Interviewer: The target is a RES domain-containing protein from Bacteroidota: MKVYRISQTKYSNSLIAPGFAGRWNSEGEGMIYTGGSASLSCLEILAHKSGASLNSGKFSLAVIDIPDSVLISEIELKQLQKLNADWYQVLHYPITQKLGNQWISEMKSAVLKVPSAIVDQEYNYLLNPLHTKFSKIKIIDVVPFNFDNRLKLDF

The starting design is a 66-residue minibinder: ELEALEEAARELFLAFRAQGLDSYEAYRAGREVMKRLITSPGYLAVFSWALTRHASEQDDEPVIVF

Modelled complex:
Amino acid sequence: MKVYRISQTKYSNSLIAPGFAGRWNSEGEGMIYTGGSASLSCLEILAHKSGASLNSGKFSLAVIDIPDSVLISEIELKQLQKLNADWYQVLHYPITQKLGNQWISEMKSAVLKVPSAIVDQEYNYLLNPLHTKFSKIKIIDVVPFNFDNRLKLDF
Amino acid sequence: ELEALEEAARELFLAFRAQGLDSYEAYRAGREVMKRLITSPGYLAVFSWALTRHASEQDDEPVIVF
Repeated sequence: MKVYRISQTKYSNSLIAPGFAGRWNSEGEGMIYTGGSASLSCLEILAHKSGASLNSGKFSLAVIDIPDSVLISEIELKQLQKLNADWYQVLHYPITQKLGNQWISEMKSAVLKVPSAIVDQEYNYLLNPLHTKFSKIKIIDVVPFNFDNRLKLDF
Repeated sequence: ELEALEEAARELFLAFRAQGLDSYEAYRAGREVMKRLITSPGYLAVFSWALTRHASEQDDEPVIVF
């Protein structure tokens, strides 16, 4: 299957976990975030970066192949909603970080499929770079990505 | 309360940047300071997220998770 990641061009040719805490990982827990679609990956950048940063930066889209032989674990939306109806809020990151940190440490799969916090009918695919099957996951294409000028707003 | 945490994150990140720390170093240093003051895991997450947002605006930012 194909998954997508938009990043600054200087980082787009490699799959490296940055070390920052995110929605699904505590600081220091290595995790690589991808979107199930290019459009979802675009929305994720827009939710985090300023219009000035989008305008001054140079971005690329990485197309990533997850071979059918690579096991994908899943966390379902109903499971998250049962834990907290507002699980997607930054205030509730401790809930999703606990699940993501446990998945990393358990080493059950190289890929974890999770609901998107932006579009809950779509998915993010989290990659564990320490898993033995991670080496099978490859970037298969890197193309320049331009944000439409109407998306480059500061609020 | 949450707006105050976001503003505190901005101020602390910029203070560490002014000391010559790079974006990841400023993020980590800011986070370590506030772990001593914030007992709520949720509020610490908001503060840490605000740090990552300011780090993402820097020319030397590594790849930021979302």

Where do they meet?

Designer: The binder's second helix lies against target loop residues G19, F20, A21 and E27. Its third helix runs from a hydrophobic target patch, V90, L91, Y93 and P94, toward target H48, K49 and S50. Its tail extends past target Q8, K10 and Y11. Structures and the effects of edits alike are computed, not measured.

Interviewer: The first candidate is E57I. In the third helix, binder E57 hydrogen-bonds to the backbone and side chain of target S50. Would you expect this to loosen the binder's hold?

Designer: Yes, the predicted hold loosens, and the starting design remains our baseline. The variant cannot be placed reliably, so its contacts are unknown. Isoleucine's side chain cannot hydrogen-bond, which may explain the loss.

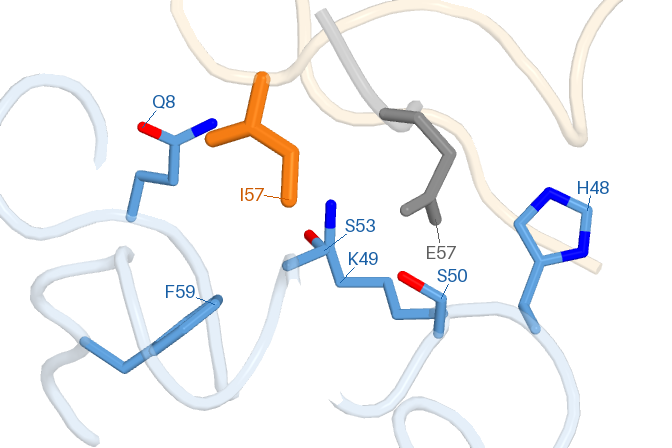
E57I, overlaid on the earlier pose, with the old side chain gray, the new one orange, and target Q8, H48, K49, S50, S53 and F59 blue. These views use one predicted model apiece and draw its polar contacts as dashes; the discussion ignores those that don't recur across predictions.

Interviewer: Take Y27L+F66Y. Binder Y27, in the second helix, rests against target F20 and E27 and hydrogen-bonds to A21's backbone. Tail residue F66 grazes target R23, Y33 and E44. Is binding impaired?

Designer: Yes, predicted binding is impaired. L27 keeps only target F20, while Y66 meets target E44 and H48. Binder T52 and A55 also leave F20. Losing Y27's ring and hydroxyl may be responsible, but the edits aren't separated.

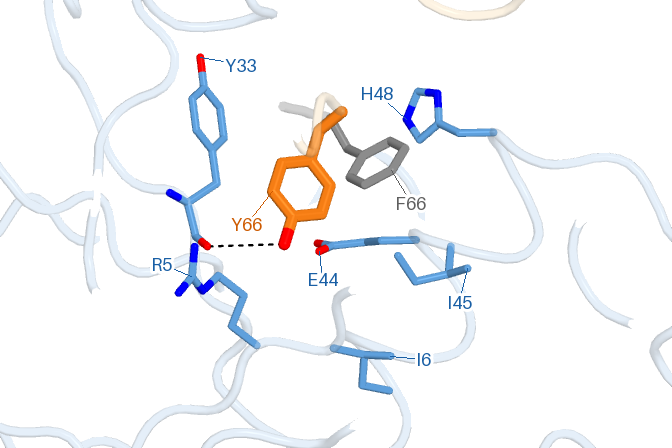
F66Y with target R5, I6, Y33, E44, I45 and H48.

Interviewer: In G42E+P62D, third-helix G42 skims target V90, L91 and P94, and tail residue P62 touches target F20. Does the pair reduce affinity?

Designer: No, predicted affinity seems steady, so the baseline stays. E42 touches target L91, and D62 meets target Y11 and forms a salt bridge with R5. Binder E61 loses its bonds to target Q8 and K49, so gains and losses may cancel.

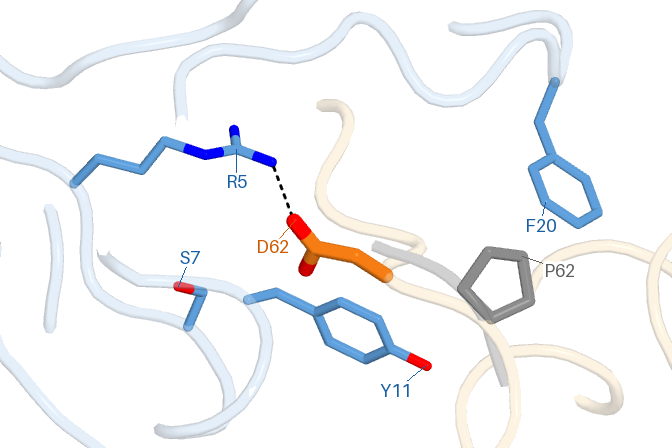
P62D with target R5, S7, Y11 and F20.

Interviewer: P41E+P62D pairs that tail edit with one at third-helix P41, which sits against target P94. Is complex formation favoured or disfavoured?

Designer: Neither, as modelled, and neither edit is kept. E41 still touches target P94, while D62 again gains target R5 as binder E61 loses the same bonds. It looks like the same trade.

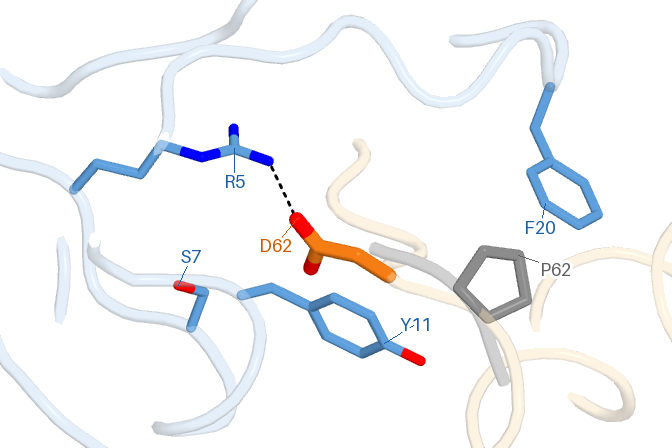
P62D in this pairing, with target R5, S7, Y11 and F20.

Interviewer: E57T puts a small polar residue in place of the glutamate bonded to target S50. Does it outperform the baseline at binding?

Designer: No, it is predicted to underperform. T57 only brushes target S50 and S53. Since isoleucine also falls short, this position probably needs reach as well as polarity.

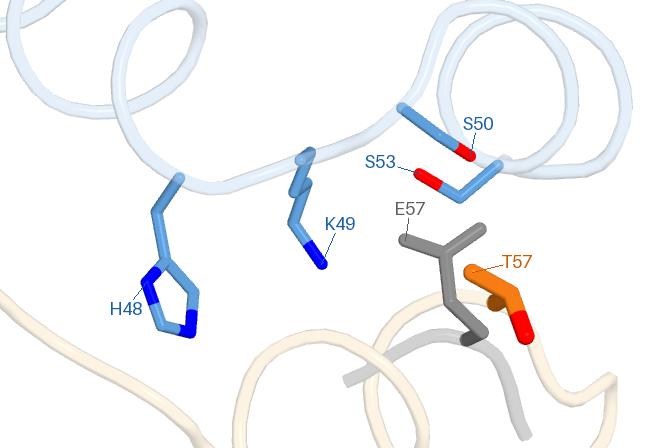
E57T with target H48, K49, S50 and S53.

Interviewer: Consider L37P+E61T. Binder loop residue L37 has no stable target contact. In the tail, E61 hydrogen-bonds to target Q8, bonds through its backbone to Y11, and forms a salt bridge with K49. Would you expect a looser hold?

Designer: No, the predicted hold tightens, and this becomes the baseline. T61 lies against target F20, and binder P62 shifts from F20 to target Y11. P37 stays off the interface. The tail may sit better, or proline may stiffen its loop; neither edit can take sole credit.

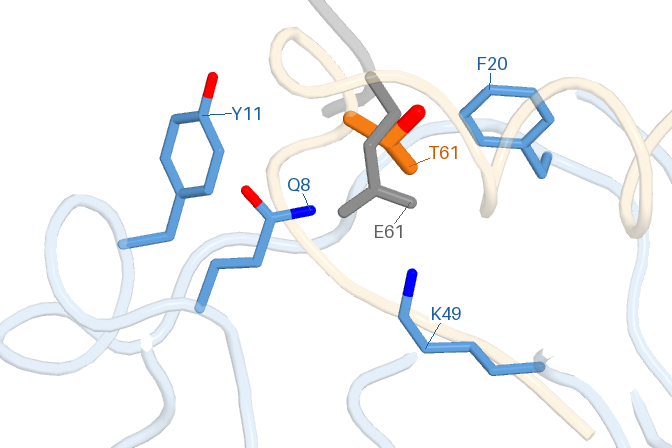
E61T with target Q8, Y11, F20 and K49.

Interviewer: Next is E57H+I64S. Binder E57 now hydrogen-bonds to target S50 and S53, while tail residue I64 has no consistent partner. Is binding impaired?

Designer: Yes, severely, in the prediction. H57 touches target K49 and S53 and keeps the bond to S50's backbone, but loses those to the serine side chains. S64 only skims the target, and binder V65 leaves target G22 and Y33. Either edit could contribute.

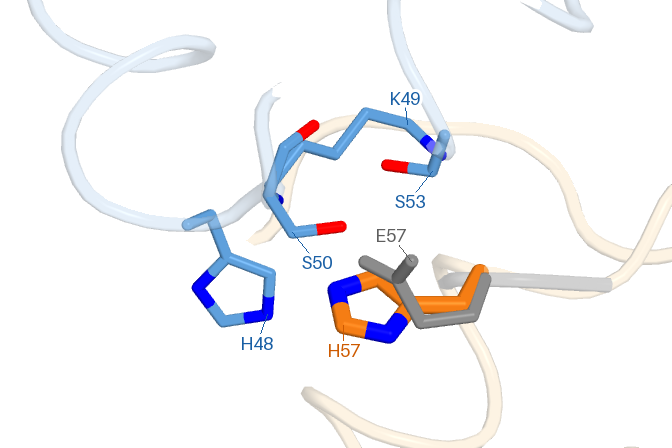
E57H with target H48, K49, S50 and S53.

Interviewer: Y27L+P62L replaces the tyrosine contacting target F20, A21 and E27, and the proline against target Y11. Does it reduce affinity?

Designer: Yes, predicted affinity seems to fall sharply. There is no dependable pose to read contacts from. Both candidates containing Y27L fare worse, suggesting the tyrosine matters, though each carries another edit.

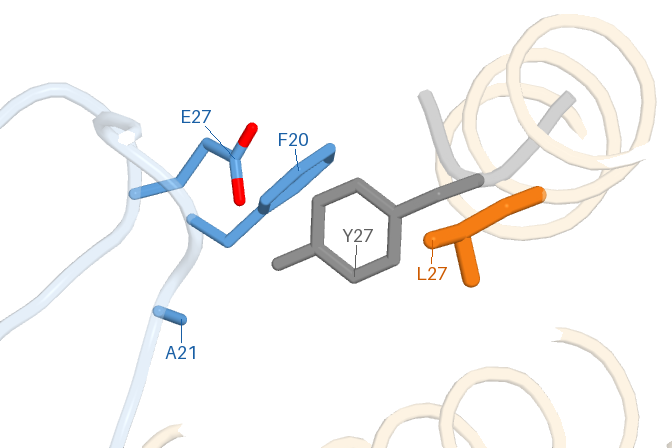
Y27L with target F20, A21 and E27.

Interviewer: V46Y changes a third-helix valine lying against target V90 and L91. Is complex formation favoured or disfavoured?

Designer: Favoured, as computed, so Y46 joins the baseline. It keeps both partners, binder L2 now reaches target L91, and binder A45 moves from target Y93 to P94. The larger ring probably covers this hydrophobic patch more fully.

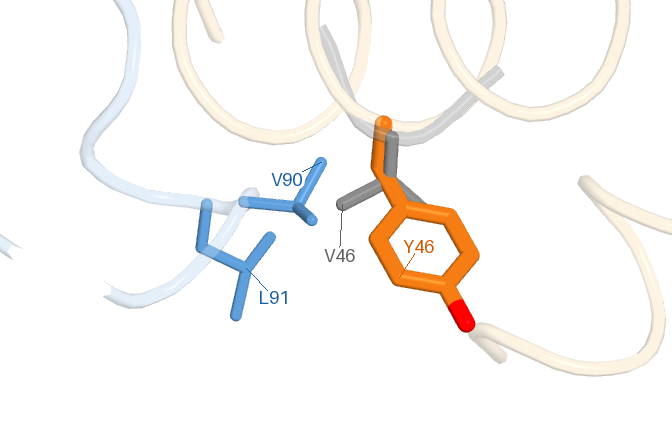
V46Y with target V90 and L91.

Interviewer: Q58E adds a charge in the tail, where Q58 grazes target Q8. Does this candidate outperform the baseline?

Designer: No, they are predicted to perform alike, and Q58 stays. E58 also just grazes target Q8, so the charge probably has little to act on.

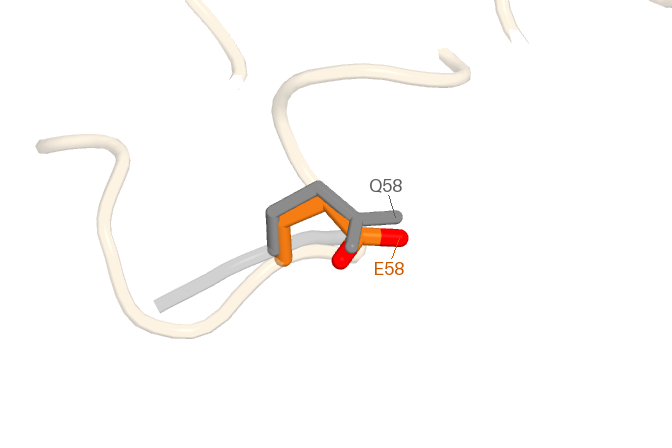
Q58E, with no target residue close enough to draw.

Interviewer: In R53H+V65T, third-helix R53 leans on target H48, while tail residue V65 has no persistent contact in this baseline. Would you expect the hold to loosen?

Designer: Yes, the predicted hold loosens greatly. No reliable placement emerges, so contacts can't explain it. Histidine may lack arginine's reach, but the more polar threonine could also matter.

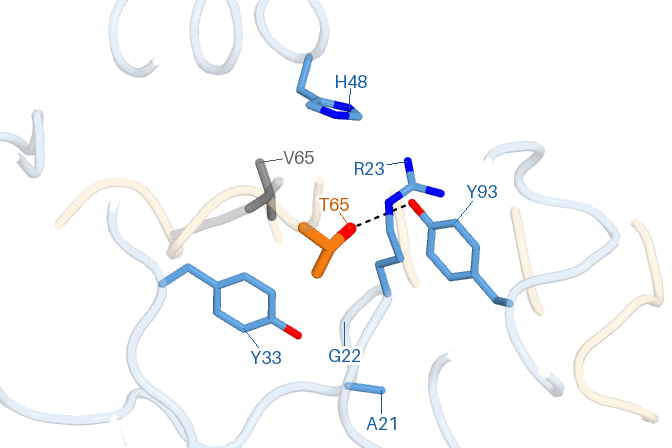
V65T with target A21, G22, R23, Y33, H48 and Y93.

Interviewer: What about S48T+I64D? Third-helix S48 has no regular partner, and binder I64 now lightly touches target Y33. Is binding impaired?

Designer: Not at all; predicted binding is enhanced, and both edits enter the baseline. D64 settles against target R5 in a salt bridge, while T48 merely brushes target A21. The charge pair is the likelier cause, though neither edit appears alone.

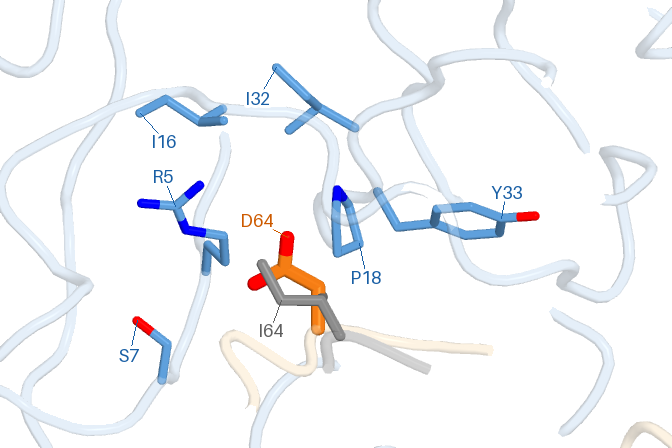
I64D with target R5, S7, I16, P18, I32 and Y33.

Interviewer: With P41V+R53K, binder P41 starts against target P94, and binder R53 both touches target H48 and hydrogen-bonds to its backbone. Does the pair reduce affinity?

Designer: Yes, modelled affinity seems to decrease. V41 keeps target P94, but K53 scarcely reaches H48. Lysine preserves the charge, so arginine's longer reach and hydrogen-bonding head may be what counts, though the proline is gone too.

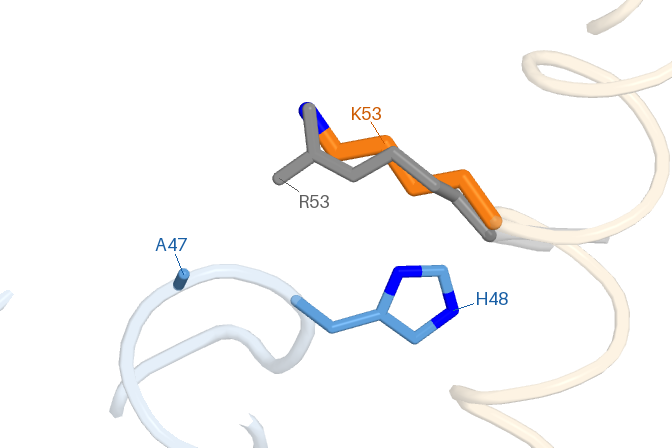
R53K with target A47 and H48.

Interviewer: T48I+D59K alters the threonine brushing target A21 and a tail aspartate whose backbone bonds to target K10 and Y11. Is complex formation favoured or disfavoured?

Designer: Disfavoured, by prediction. I48 remains marginal, K59 keeps only the bond to target K10, and binder Q58, T61 and P62 each lose a contact. A positive charge near K10 may unsettle the tail, although I48 could contribute.

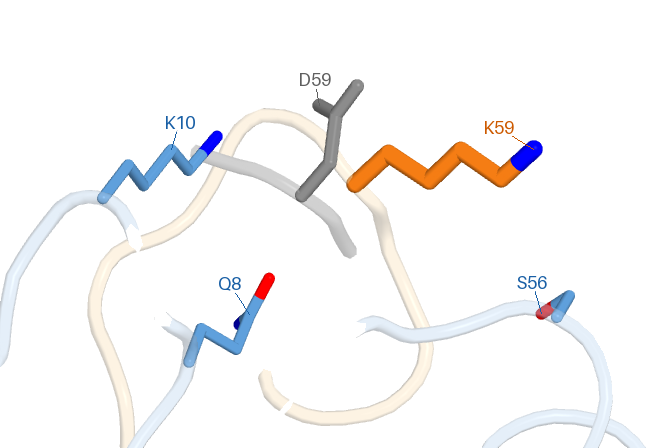
D59K with target Q8, K10 and S56.

Interviewer: Take T61Y+D64I. Binder T61 touches target F20 and bonds through its backbone to Q8, while D64 pairs with target R5. Does this outperform the baseline?

Designer: No, it underperforms in the prediction. Y61 keeps target F20 but loses Q8, and I64 only grazes target Y33. That fits a useful salt bridge at position 64, without ruling out a cost from the bulkier Y61.

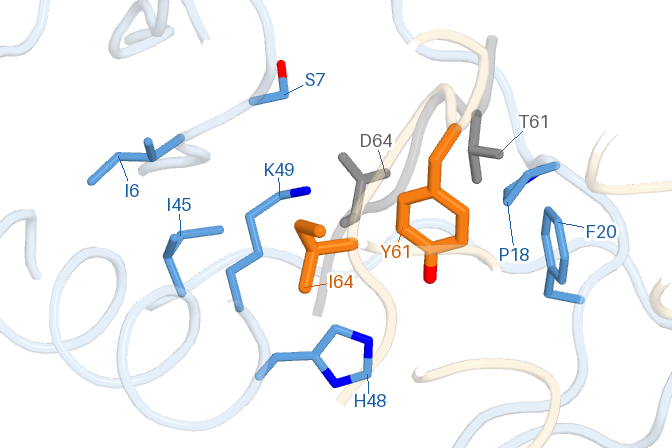
T61Y+D64I with target I6, S7, P18, F20, I45, H48 and K49.

Interviewer: R53S+A55F changes the arginine bonded to target H48 and a third-helix alanine against target F20. Would you expect a looser hold?

Designer: Yes, the computed hold is much looser. Binder S53 has no lasting contact, F55 still meets target F20, and binder R28 loses its salt bridge to target E27. Every candidate replacing R53 fares worse, always with a second edit; here phenylalanine may also crowd the interface.

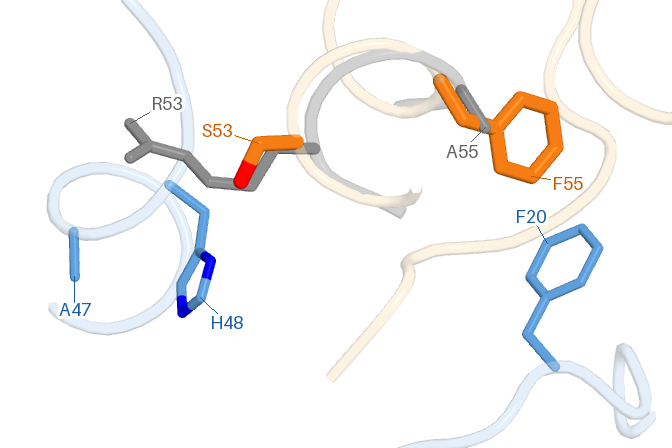
R53S+A55F with target F20, A47 and H48.

Interviewer: Y27W+V63L enlarges the tyrosine contacting target F20, A21 and E27, and a tail valine skimming target S7. Is binding impaired?

Designer: Yes, it is predicted to be impaired. W27 touches all three partners but lacks the hydrogen bond to A21's backbone. L63 gains target F20, and binder Y24 loses target G19. Leucine also loses that bond in Y27L+F66Y, so tyrosine's hydroxyl may matter more than bulk, though no candidate isolates it.

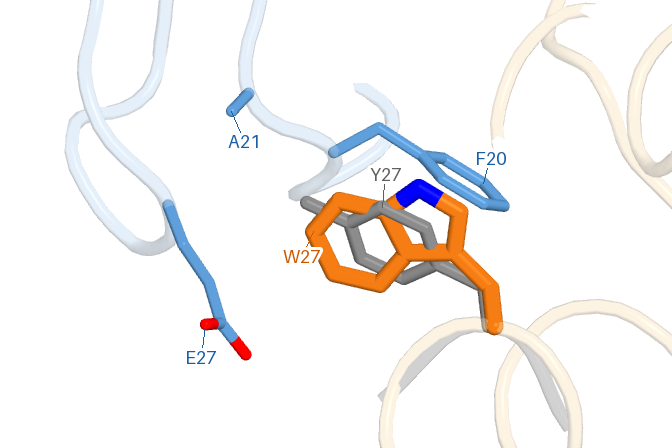
Y27W with target F20, A21 and E27.

Interviewer: Which design comes out best overall?

Designer: The one carrying L37P+V46Y+S48T+E61T+I64D: ELEALEEAARELFLAFRAQGLDSYEAYRAGREVMKRPITSPGYLAYFTWALTRHASEQDDTPVDVF

Its predicted binding is far better than the starting design's, and its interface is modelled with confidence.

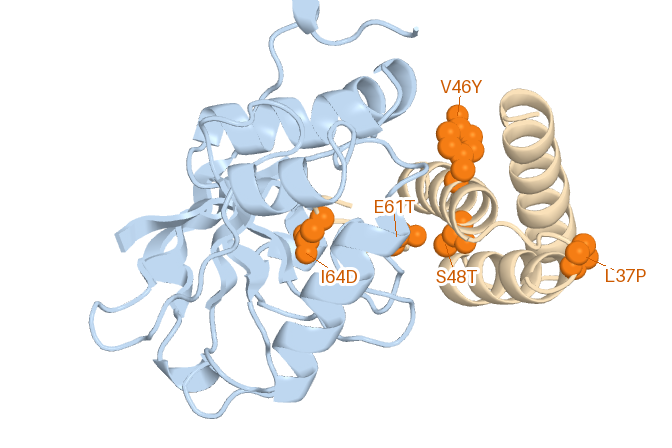
The whole final complex, with the target pale blue, the binder pale orange and side chains that differ from the start as orange spheres.

Interviewer: So what does this target want from a binder?

Designer: The predictions favour broad coverage of the target's V90, L91, Y93 and P94 patch, with aromatic residues at binder positions 43, 46 and 49. Y46 has the clearest support, because it helps as a single edit. Target F20 is another centre of packing, surrounded by binder Y24, Y27, T52, A55, T61 and F66, with Y27 also bonding to the target's A21 backbone.

Around that packing, they favour polar side chains that reach their partners: binder E57 to target S50 and S53, binder R53 to target H48, and binder D64 to target R5. Binder R28 and R31 pair with target E27, and the tail's backbone from 58 to 61 bonds along target Q8, K10 and Y11.

They argue against shorter, branched residues at binder position 57. With less certainty, since the edits come in pairs, they also discourage replacing binder Y27, R53 or D64, putting a positive charge at 59, or adding large rings at 55 and 61.